Substitutions in a minibinder against NADPH-dependent 7-cyano-7-deazaguanine reductase

Our target was NADPH-dependent 7-cyano-7-deazaguanine reductase, with this sequence: MNKEIIEVFDNTYPDRDYTIEIINPEFTSVCPKTGLPDFGTITVNYVPDKSCIELKSLKYYFLEFRNAGIFYENITNRILDDLVEACQPRRMTVKTEWNARGGITETVTVSYSKSKE

We started from this minibinder: QSEKERDFERMVRRFNRIFNDGVSGKLSMIEATQKAAKLLLDYAKKYGFDALLRFAENSFEEMAKLSEKELGEDFEEWLEGLLRIVKYDYKLQQ

In silico complex, binder last:
């Protein structure tokens, strides 16, 4: 994945916590075992610190997964890691919801909170 | 209305007919997949949808290895998903 695609802009309201929710219902990747397509919805929910994610760049970042043969669990964790690196949020949750394959659905949820250390 | 837009609308209508024929059994799922592949890939080639073309070619190539029974497990999800991706990429180019 090319995480350098992700752009950010300044949060002009850093003195209050507010939540941003981003939903991409058109996410796709390929099964690492079969090469057959997998379809899903990605939800990013975060509280910004200094930076907000620029949506056009995020759209192209998600498109980089289209031909990637990566398991659902790894996709979800990588997206969290990349977005946390890009915008350094106070909190972030990434959830992926995957369309049925053989009658089975899967949802993966991963979260990050900035440490008080 | 541009030629690209007219062709897109026609491709979507024909894709939906092929899909419905596959679901109803008027076409076998193998036949429906082959017809859908030709239609979608021809459109993607004509209008320079390179990212779509790469993804769709891979998807249809893998689906072509499946038996009718194996296709039946996820046939609707795969064809509906592929059409949704075509519509998404079309909007990106507008």
């Amino acid at each position: 994945m090319n995480k350098e695609i992700i752009e950010v802009f300044d949060n002009t309201y850093p003195d209050r916590d507010y939540t941003i929710e981003i939903i991409n219902p058109e996410f796709t990747s390929v099964c690492p075992k079969t090469g057959l397509p997998d379809f899903g919805t990605i939800t990013v929910n975060y509280v910004p610190d200094k930076s907000c994610i620029e949506l056009k760049s995020l759209k192209y970042y998600f498109l980089e997964f289209r031909n990637a043969g990566i398991f659902y669990e790894n996709i979800t964790n990588r997206i969290l890691d990349d977005l946390v690196e890009a915008c350094q949020p106070r909190r972030m949750t990434v959830k992926t919801e995957w369309n049925a394959r053989g009658g089975i659905t899967e949802t993966v949820t991963v979260s990050y909170s900035k440490s008080k250390e | 209305q541009s030629e690209k837009e007219r062709d897109f609308e026609r491709m979507v209508r024909r894709f939906n007919r092929i899909f419905n024929d596959g679901v109803s059994g008027k076409l076998s799922m193998i036949e429906a997949t082959q017809k859908a592949a030709k239609l979608l890939l021809d459109y993607a080639k004509k209008y320079g949808f390179d990212a779509l073309l790469r993804f769709a070619e891979n998807s249809f190539e893998e689906m072509a290895k499946l038996s009718e029974k194996e296709l039946g497990e996820d046939f609707e999800e795969w064809l509906e998903g592929l059409l949704r991706i075509v519509k998404y990429d079309y909007k990106l180019q507008q």

Every structure and outcome here was computed, and none was measured in an assay.

Step 1. We began with F55A, made in the starting design, which served as our template, the best design so far. F55, on the binder's third helix, lay against the target's strand residues T28, V30 and P37 and its helical residue R66. With F55A under evaluation, the binder was predicted to be far looser than the template. No reliable bound arrangement emerged, so we had no new contacts to inspect. Alanine keeps only a methyl group where the ring had been, probably too little to cover this largely nonpolar patch. We kept F55.

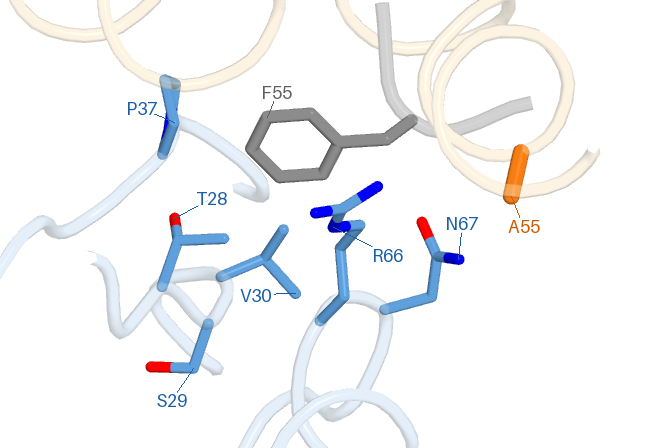
F55A, laid onto the template's pose near the target's T28, V30, P37 and R66, with the old side chain gray, the new one orange and target residues blue. Only one of the repeated predictions is pictured each time, with dashes for its possible hydrogen bonds; some don't hold up in repeat predictions, and the text doesn't count them.

Step 2. Next came I85D, on the binder's fourth helix, where the isoleucine rested on T28 and F39 in the target's strands. Predicted binding worsened sharply, and the variant could not be placed on the target with any confidence. A carboxylate is costly to strip of water, and a site beside a phenylalanine ring likely offered little in return. The template stayed as it was.

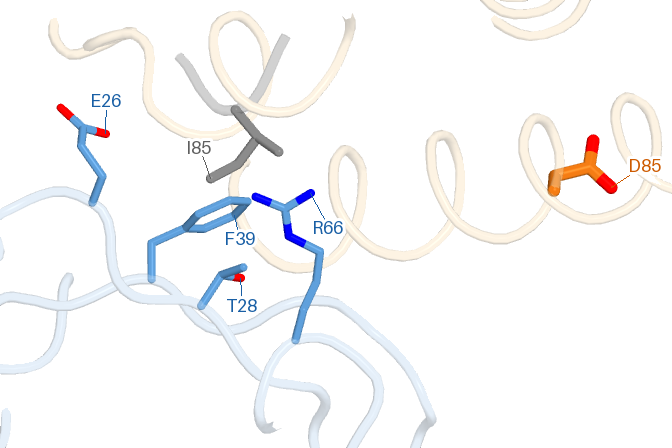
I85D, laid onto the template's pose, with the target's E26, T28, F39 and R66.

Step 3. At the same position we tried I85L, again replacing the isoleucine that touched the target's T28 and F39. Introducing it left predicted binding essentially intact. The leucine kept T28 and met R66 in place of F39, while the binder's R84 lost its hydrogen bond to the backbone of the target's P25. The site apparently tolerated another uncharged shape, but with no gain we did not carry it forward.

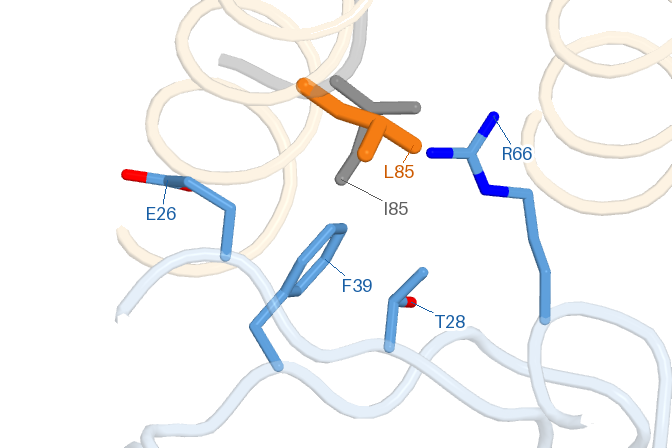
I85L among the target's E26, T28, F39 and R66.

Step 4. We turned to E62L on the third helix, where the glutamate leaned against the target's G35 and L36. The resulting binder was computed to be about as tight as the template. Leucine touched the same two residues, which suggests that this contact needed the side chain's carbons more than its charge. Elsewhere, the binder's F55 lost touch with the target's V30, and its N58 lost a hydrogen bond to the G35 backbone. We stayed with E62.

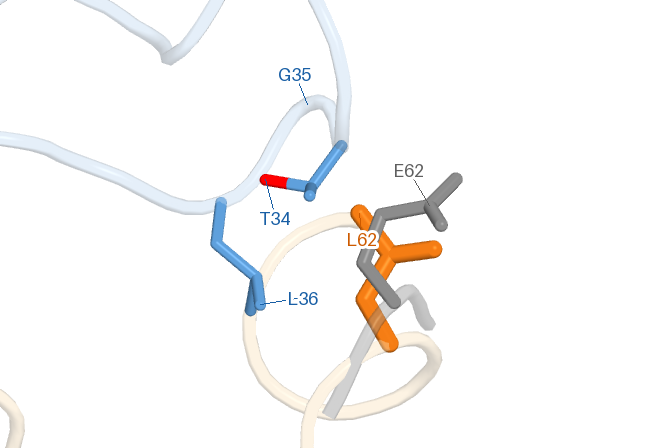
E62L beside the target's T34, G35 and L36.

Step 5. W78P brought us back to the fourth helix. The tryptophan spread across the target's L36, P37 and R101 and donated a hydrogen bond to the backbone of P37. With proline there, modelled binding worsened greatly, and no trustworthy complex formed. Proline removes a broad aromatic surface and also interrupts a helix's backbone hydrogen bonds. Either could have been responsible, and this step could not separate them. W78 remained.

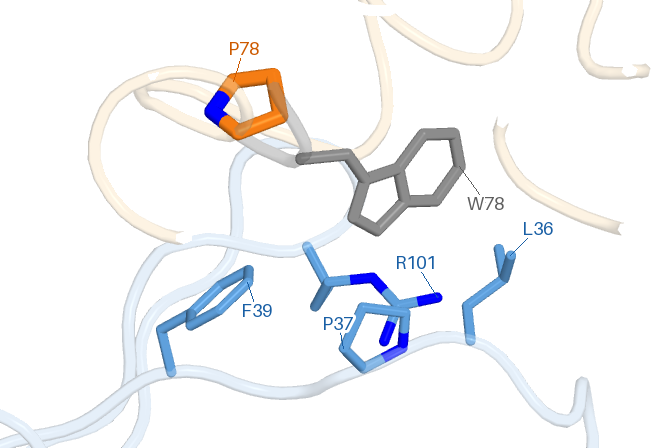
W78P with the target's L36, P37, F39 and R101.

Step 6. One helical turn away we made D74E. The aspartate engaged a target loop, lying against R101, forming a salt bridge with it and hydrogen bonding to the backbone of G102. This substitution lowered predicted binding drastically, leaving no dependable docked structure. Glutamate has the same charge and just one more methylene, so the likely issue was reach: a backbone hydrogen bond demands precise placement, and the longer side chain may have overshot. We retained the aspartate.

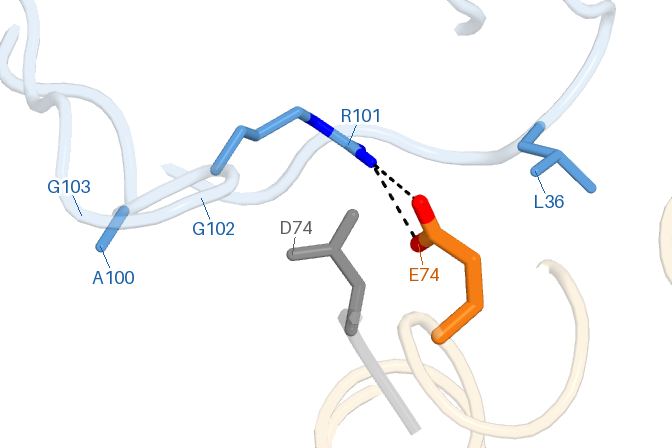
D74E with the target's L36, A100, R101, G102 and G103.

Step 7. Then came N58P, within the third helix, where the asparagine hydrogen bonded to the backbone of the target's G35. The variant was predicted to be a much looser binder than the template, and its position on the target was unresolved. Proline cannot supply that bond, and it may also have distorted the helix that presents the binder's F55 and E62. We set it aside.

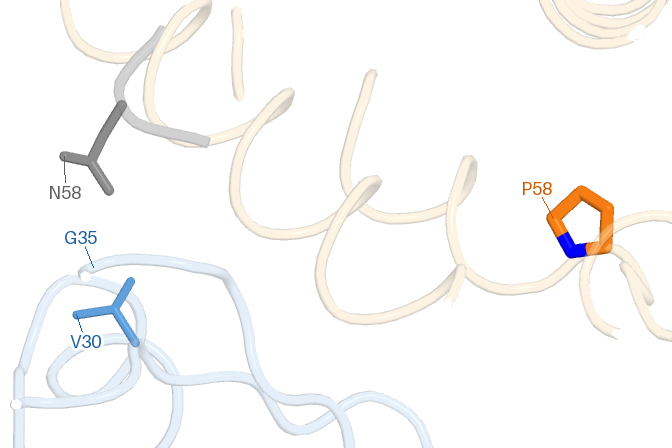
N58P, laid onto the template's pose, near the target's V30 and G35.

Step 8. Next door we tested S59L, replacing a small serine that sat against the target's P37. Computed binding worsened. Leucine still touched P37, but contacts shifted around it. The binder's F55 gained a backbone hydrogen bond to the target's N67, E77 settled against N99, and W78 reached F39. Meanwhile, F55 lost the target's V30, E62 lost L36, and D74 lost its salt bridge to R101. The extra bulk may have nudged the binder out of its fit, so we kept serine.

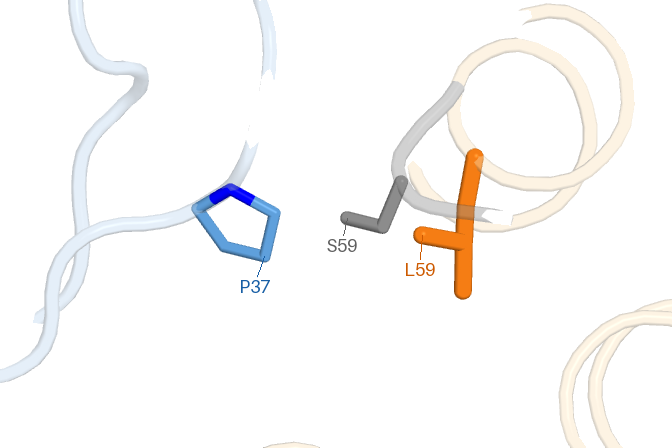
S59L beside the target's P37.

Step 9. We returned to the isoleucine facing the target's T28 and F39, this time with I85T. Introducing threonine raised predicted binding, and this design became the template. The new side chain only grazed the target's T28, F39 and R66, so the contacts did not explain the gain. Threonine keeps isoleucine's branching near the backbone but is smaller. Given that leucine was tolerated and aspartate was not, the site may have preferred a compact side chain without a charge.

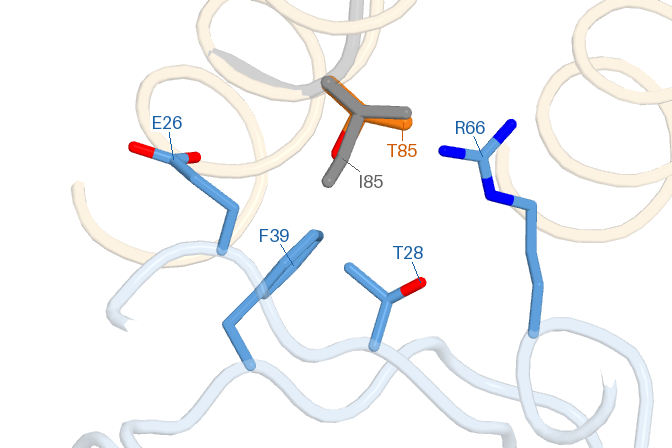
I85T with the target's E26, T28, F39 and R66.

Step 10. On that new template we made A51S, in the third helix, where the alanine just brushed the target's R66 and N67. The result was a tighter predicted binder than the template. Serine hydrogen bonded to R66, and a backbone hydrogen bond linked it to N67, although the binder's W78 lost its bond to the backbone of the target's P37. A hydroxyl adds little volume, and it plausibly gave this polar patch a partner without crowding it. We carried S51 forward alongside T85.

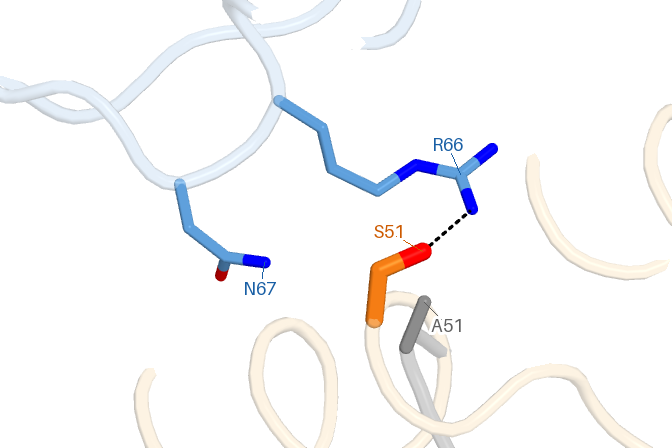
A51S next to the target's R66 and N67.

Step 11. M63F followed, on the same helix, at a methionine that made only glancing contact with the target's L36. Predicted binding worsened severely, and the variant found no convincing position on the target. Methionine can bend to fit its surroundings, whereas a rigid ring may have crowded the interface or the binder's own core. Without reliable contacts, that remained a guess. The template was unchanged.

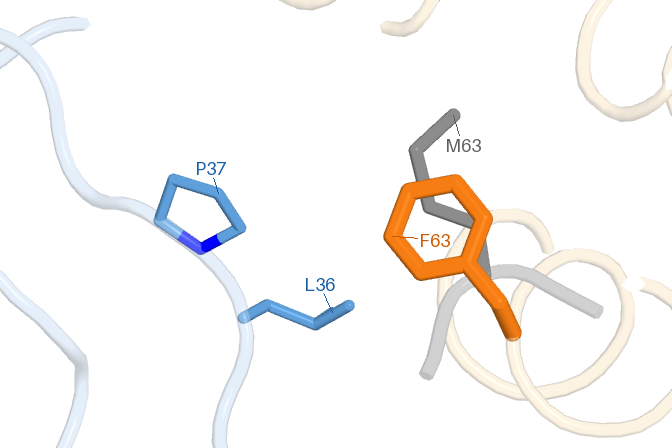
M63F near the target's L36 and P37.

Step 12. Near the end of the fourth helix we tried L92F, where the leucine lay along K59 in a target helix. The substitution lowered modelled binding substantially. Phenylalanine kept K59 and added the target's Y60, and the binder's E77 came to rest against the target's N99. The binder's R84 lay against the target's E26 but lost its salt bridge to it. Perhaps the larger ring shifted the helix, though the contacts hardly accounted for so large a drop. L92 stayed.

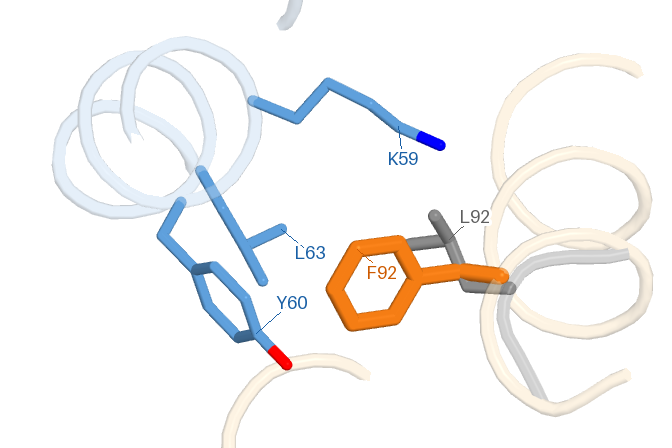
L92F with the target's K59, Y60 and L63.

Step 13. We then evaluated E57K, a charge reversal on the third helix at a residue with no persistent contact with the target. The resulting binder was predicted to be tighter than the template. Lysine made no lasting contact either, so direct interactions could not explain the improvement. Longer-range electrostatics or a change within the binder's helix were possibilities. K57 joined S51 and T85 in the template.

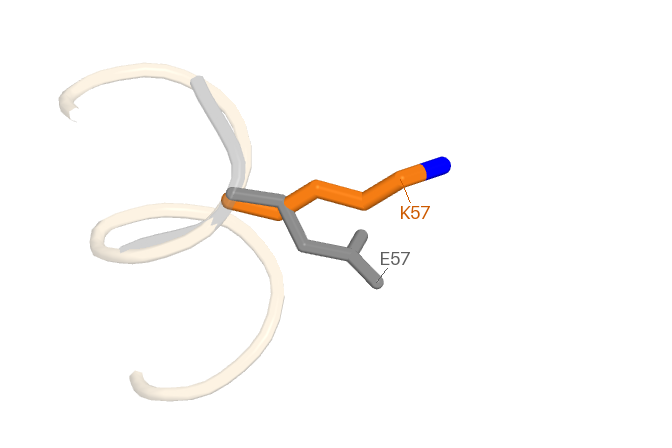
E57K, with no target residue close enough to be drawn.

Step 14. We revisited the third helix's aromatic residue with F55M. By now the ring covered the target's T28, V30, P37, F39 and R66, and the residue had a backbone hydrogen bond to N67. Computed binding worsened. Methionine held on to R66 and the backbone bond but lost all the strand contacts, while the binder's M63 moved against the target's L36. Taken with the alanine result, this suggested that the patch needed a broad, flat side chain, with a slender one only partly filling it. We kept phenylalanine.

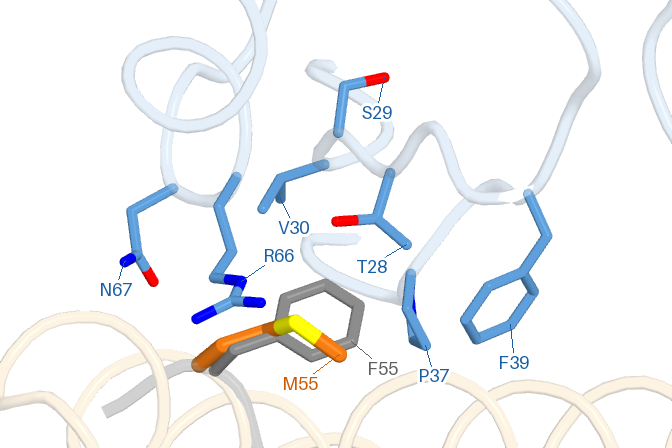
F55M with the target's T28, V30, P37, F39, R66 and N67.

Step 15. N58V again replaced the asparagine that hydrogen bonded to the backbone of the target's G35. Introducing valine lowered predicted binding by a wide margin. It only skimmed G35, while the binder's W78 gained contact with the target's R101. Like proline, valine has no side-chain hydrogen bond to offer and is an imperfect fit for a helix. Both factors may have mattered, since E62L had lost that same bond at no evident cost. N58 was retained.

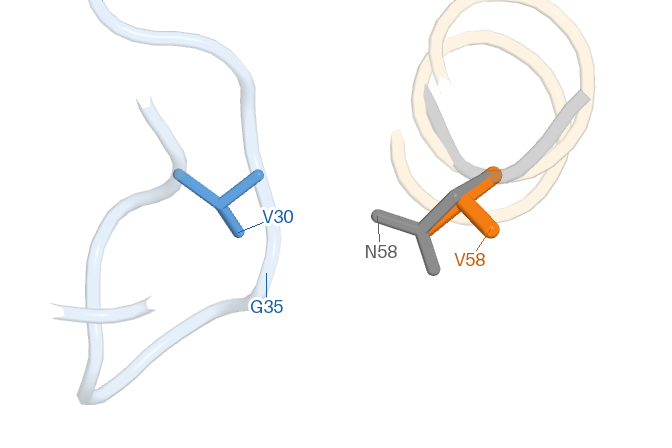
N58V near the target's V30 and G35.

Step 16. With L82F we enlarged a fourth-helix leucine that sat against the target's F39. This gave a looser predicted binder than the template. The ring touched both F39 and P37, the binder's M63 reached P37, and its W78 gained contact with F39 and a hydrogen bond to the P37 backbone. However, the binder's S51 lost its backbone bond to the target's N67, E77 its bond to N99, and L92 its contact with K59. Extra bulk in the middle seemed to come at the expense of the edges, and we kept leucine.

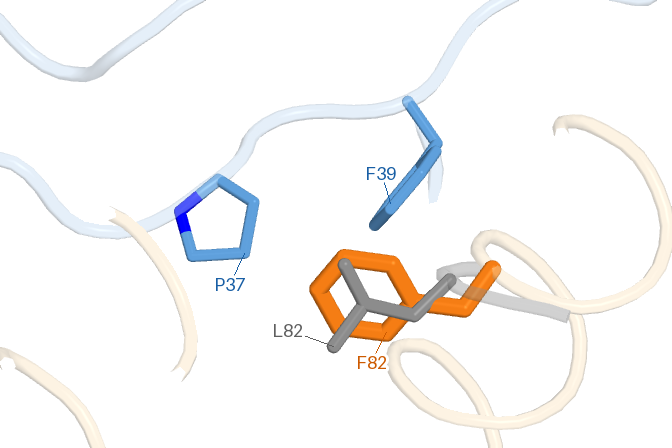
L82F against the target's P37 and F39.

Step 17. Y88F removed the hydroxyl from a fourth-helix tyrosine that rested on the target's E26. Predicted binding worsened. Phenylalanine touched the target's K59 and L63 as well as E26, and the binder's W78 picked up R101, but its R84 lost the hydrogen bond to the target's P25 backbone. That bond had also gone with I85L without harm, so the contacts gave no clear explanation. The hydroxyl may simply have suited these charged surroundings. We retained tyrosine.

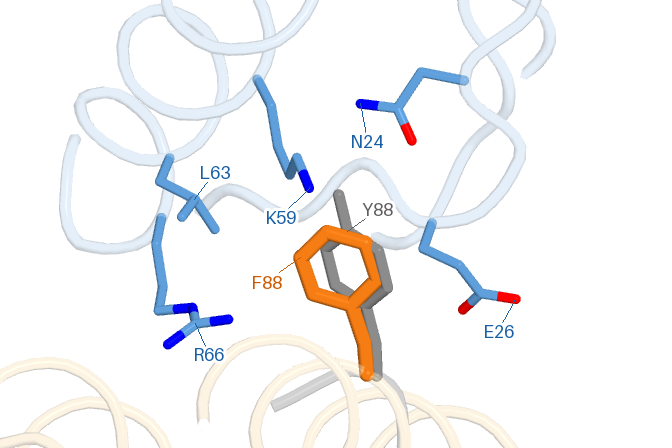
Y88F among the target's N24, E26, K59, L63 and R66.

The best design overall came from step 13 and carried A51S, E57K and I85T. It had a confidently modelled interface and was predicted to bind far better than the starting design.

Here is its sequence: QSEKERDFERMVRRFNRIFNDGVSGKLSMIEATQKAAKLLLDYAKKYGFDSLLRFAKNSFEEMAKLSEKELGEDFEEWLEGLLRTVKYDYKLQQ

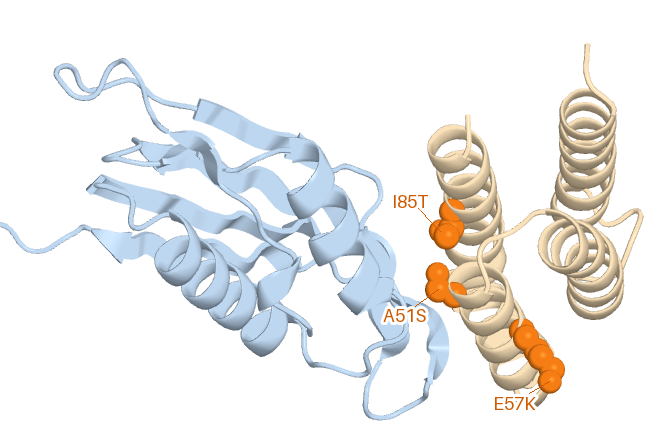
The whole final complex, with the target pale blue, the binder pale orange and the side chains that differ from the start as orange spheres.

So what did this target want from a binder? The predictions favored a nonpolar center covering its strand residues T28, V30, L36, P37 and F39. On the binder, that meant an aromatic ring at 55, tryptophan at 78 and leucine at 82, with a small residue at 59 and an uncharged one at 85, where threonine did best. Position 62 accepted either glutamate or leucine.

Around that center, they favored short polar side chains: the binder's S51 for the target's R66 and N67, N58 for the G35 backbone, and D74 for the R101 and G102 loop. The binder's Y88 and L92, facing the target's E26 and K59, were best left alone, and lysine was preferred at 57 for reasons the contacts did not reveal. Salt bridges from the binder's R84 to the target's E26 and from D89 to R66 were present in the final model, though neither binder residue was ever substituted.

The predictions argued against proline at binder positions 58 and 78, valine at 58, a negative charge at 85, a longer acid at 74, a smaller side chain at 55, and added bulk at 59, 63, 82 or 92. Several variants gained contacts and still fared worse, so the computed preference was for side chains that fit their sites without disturbing the rest of the interface.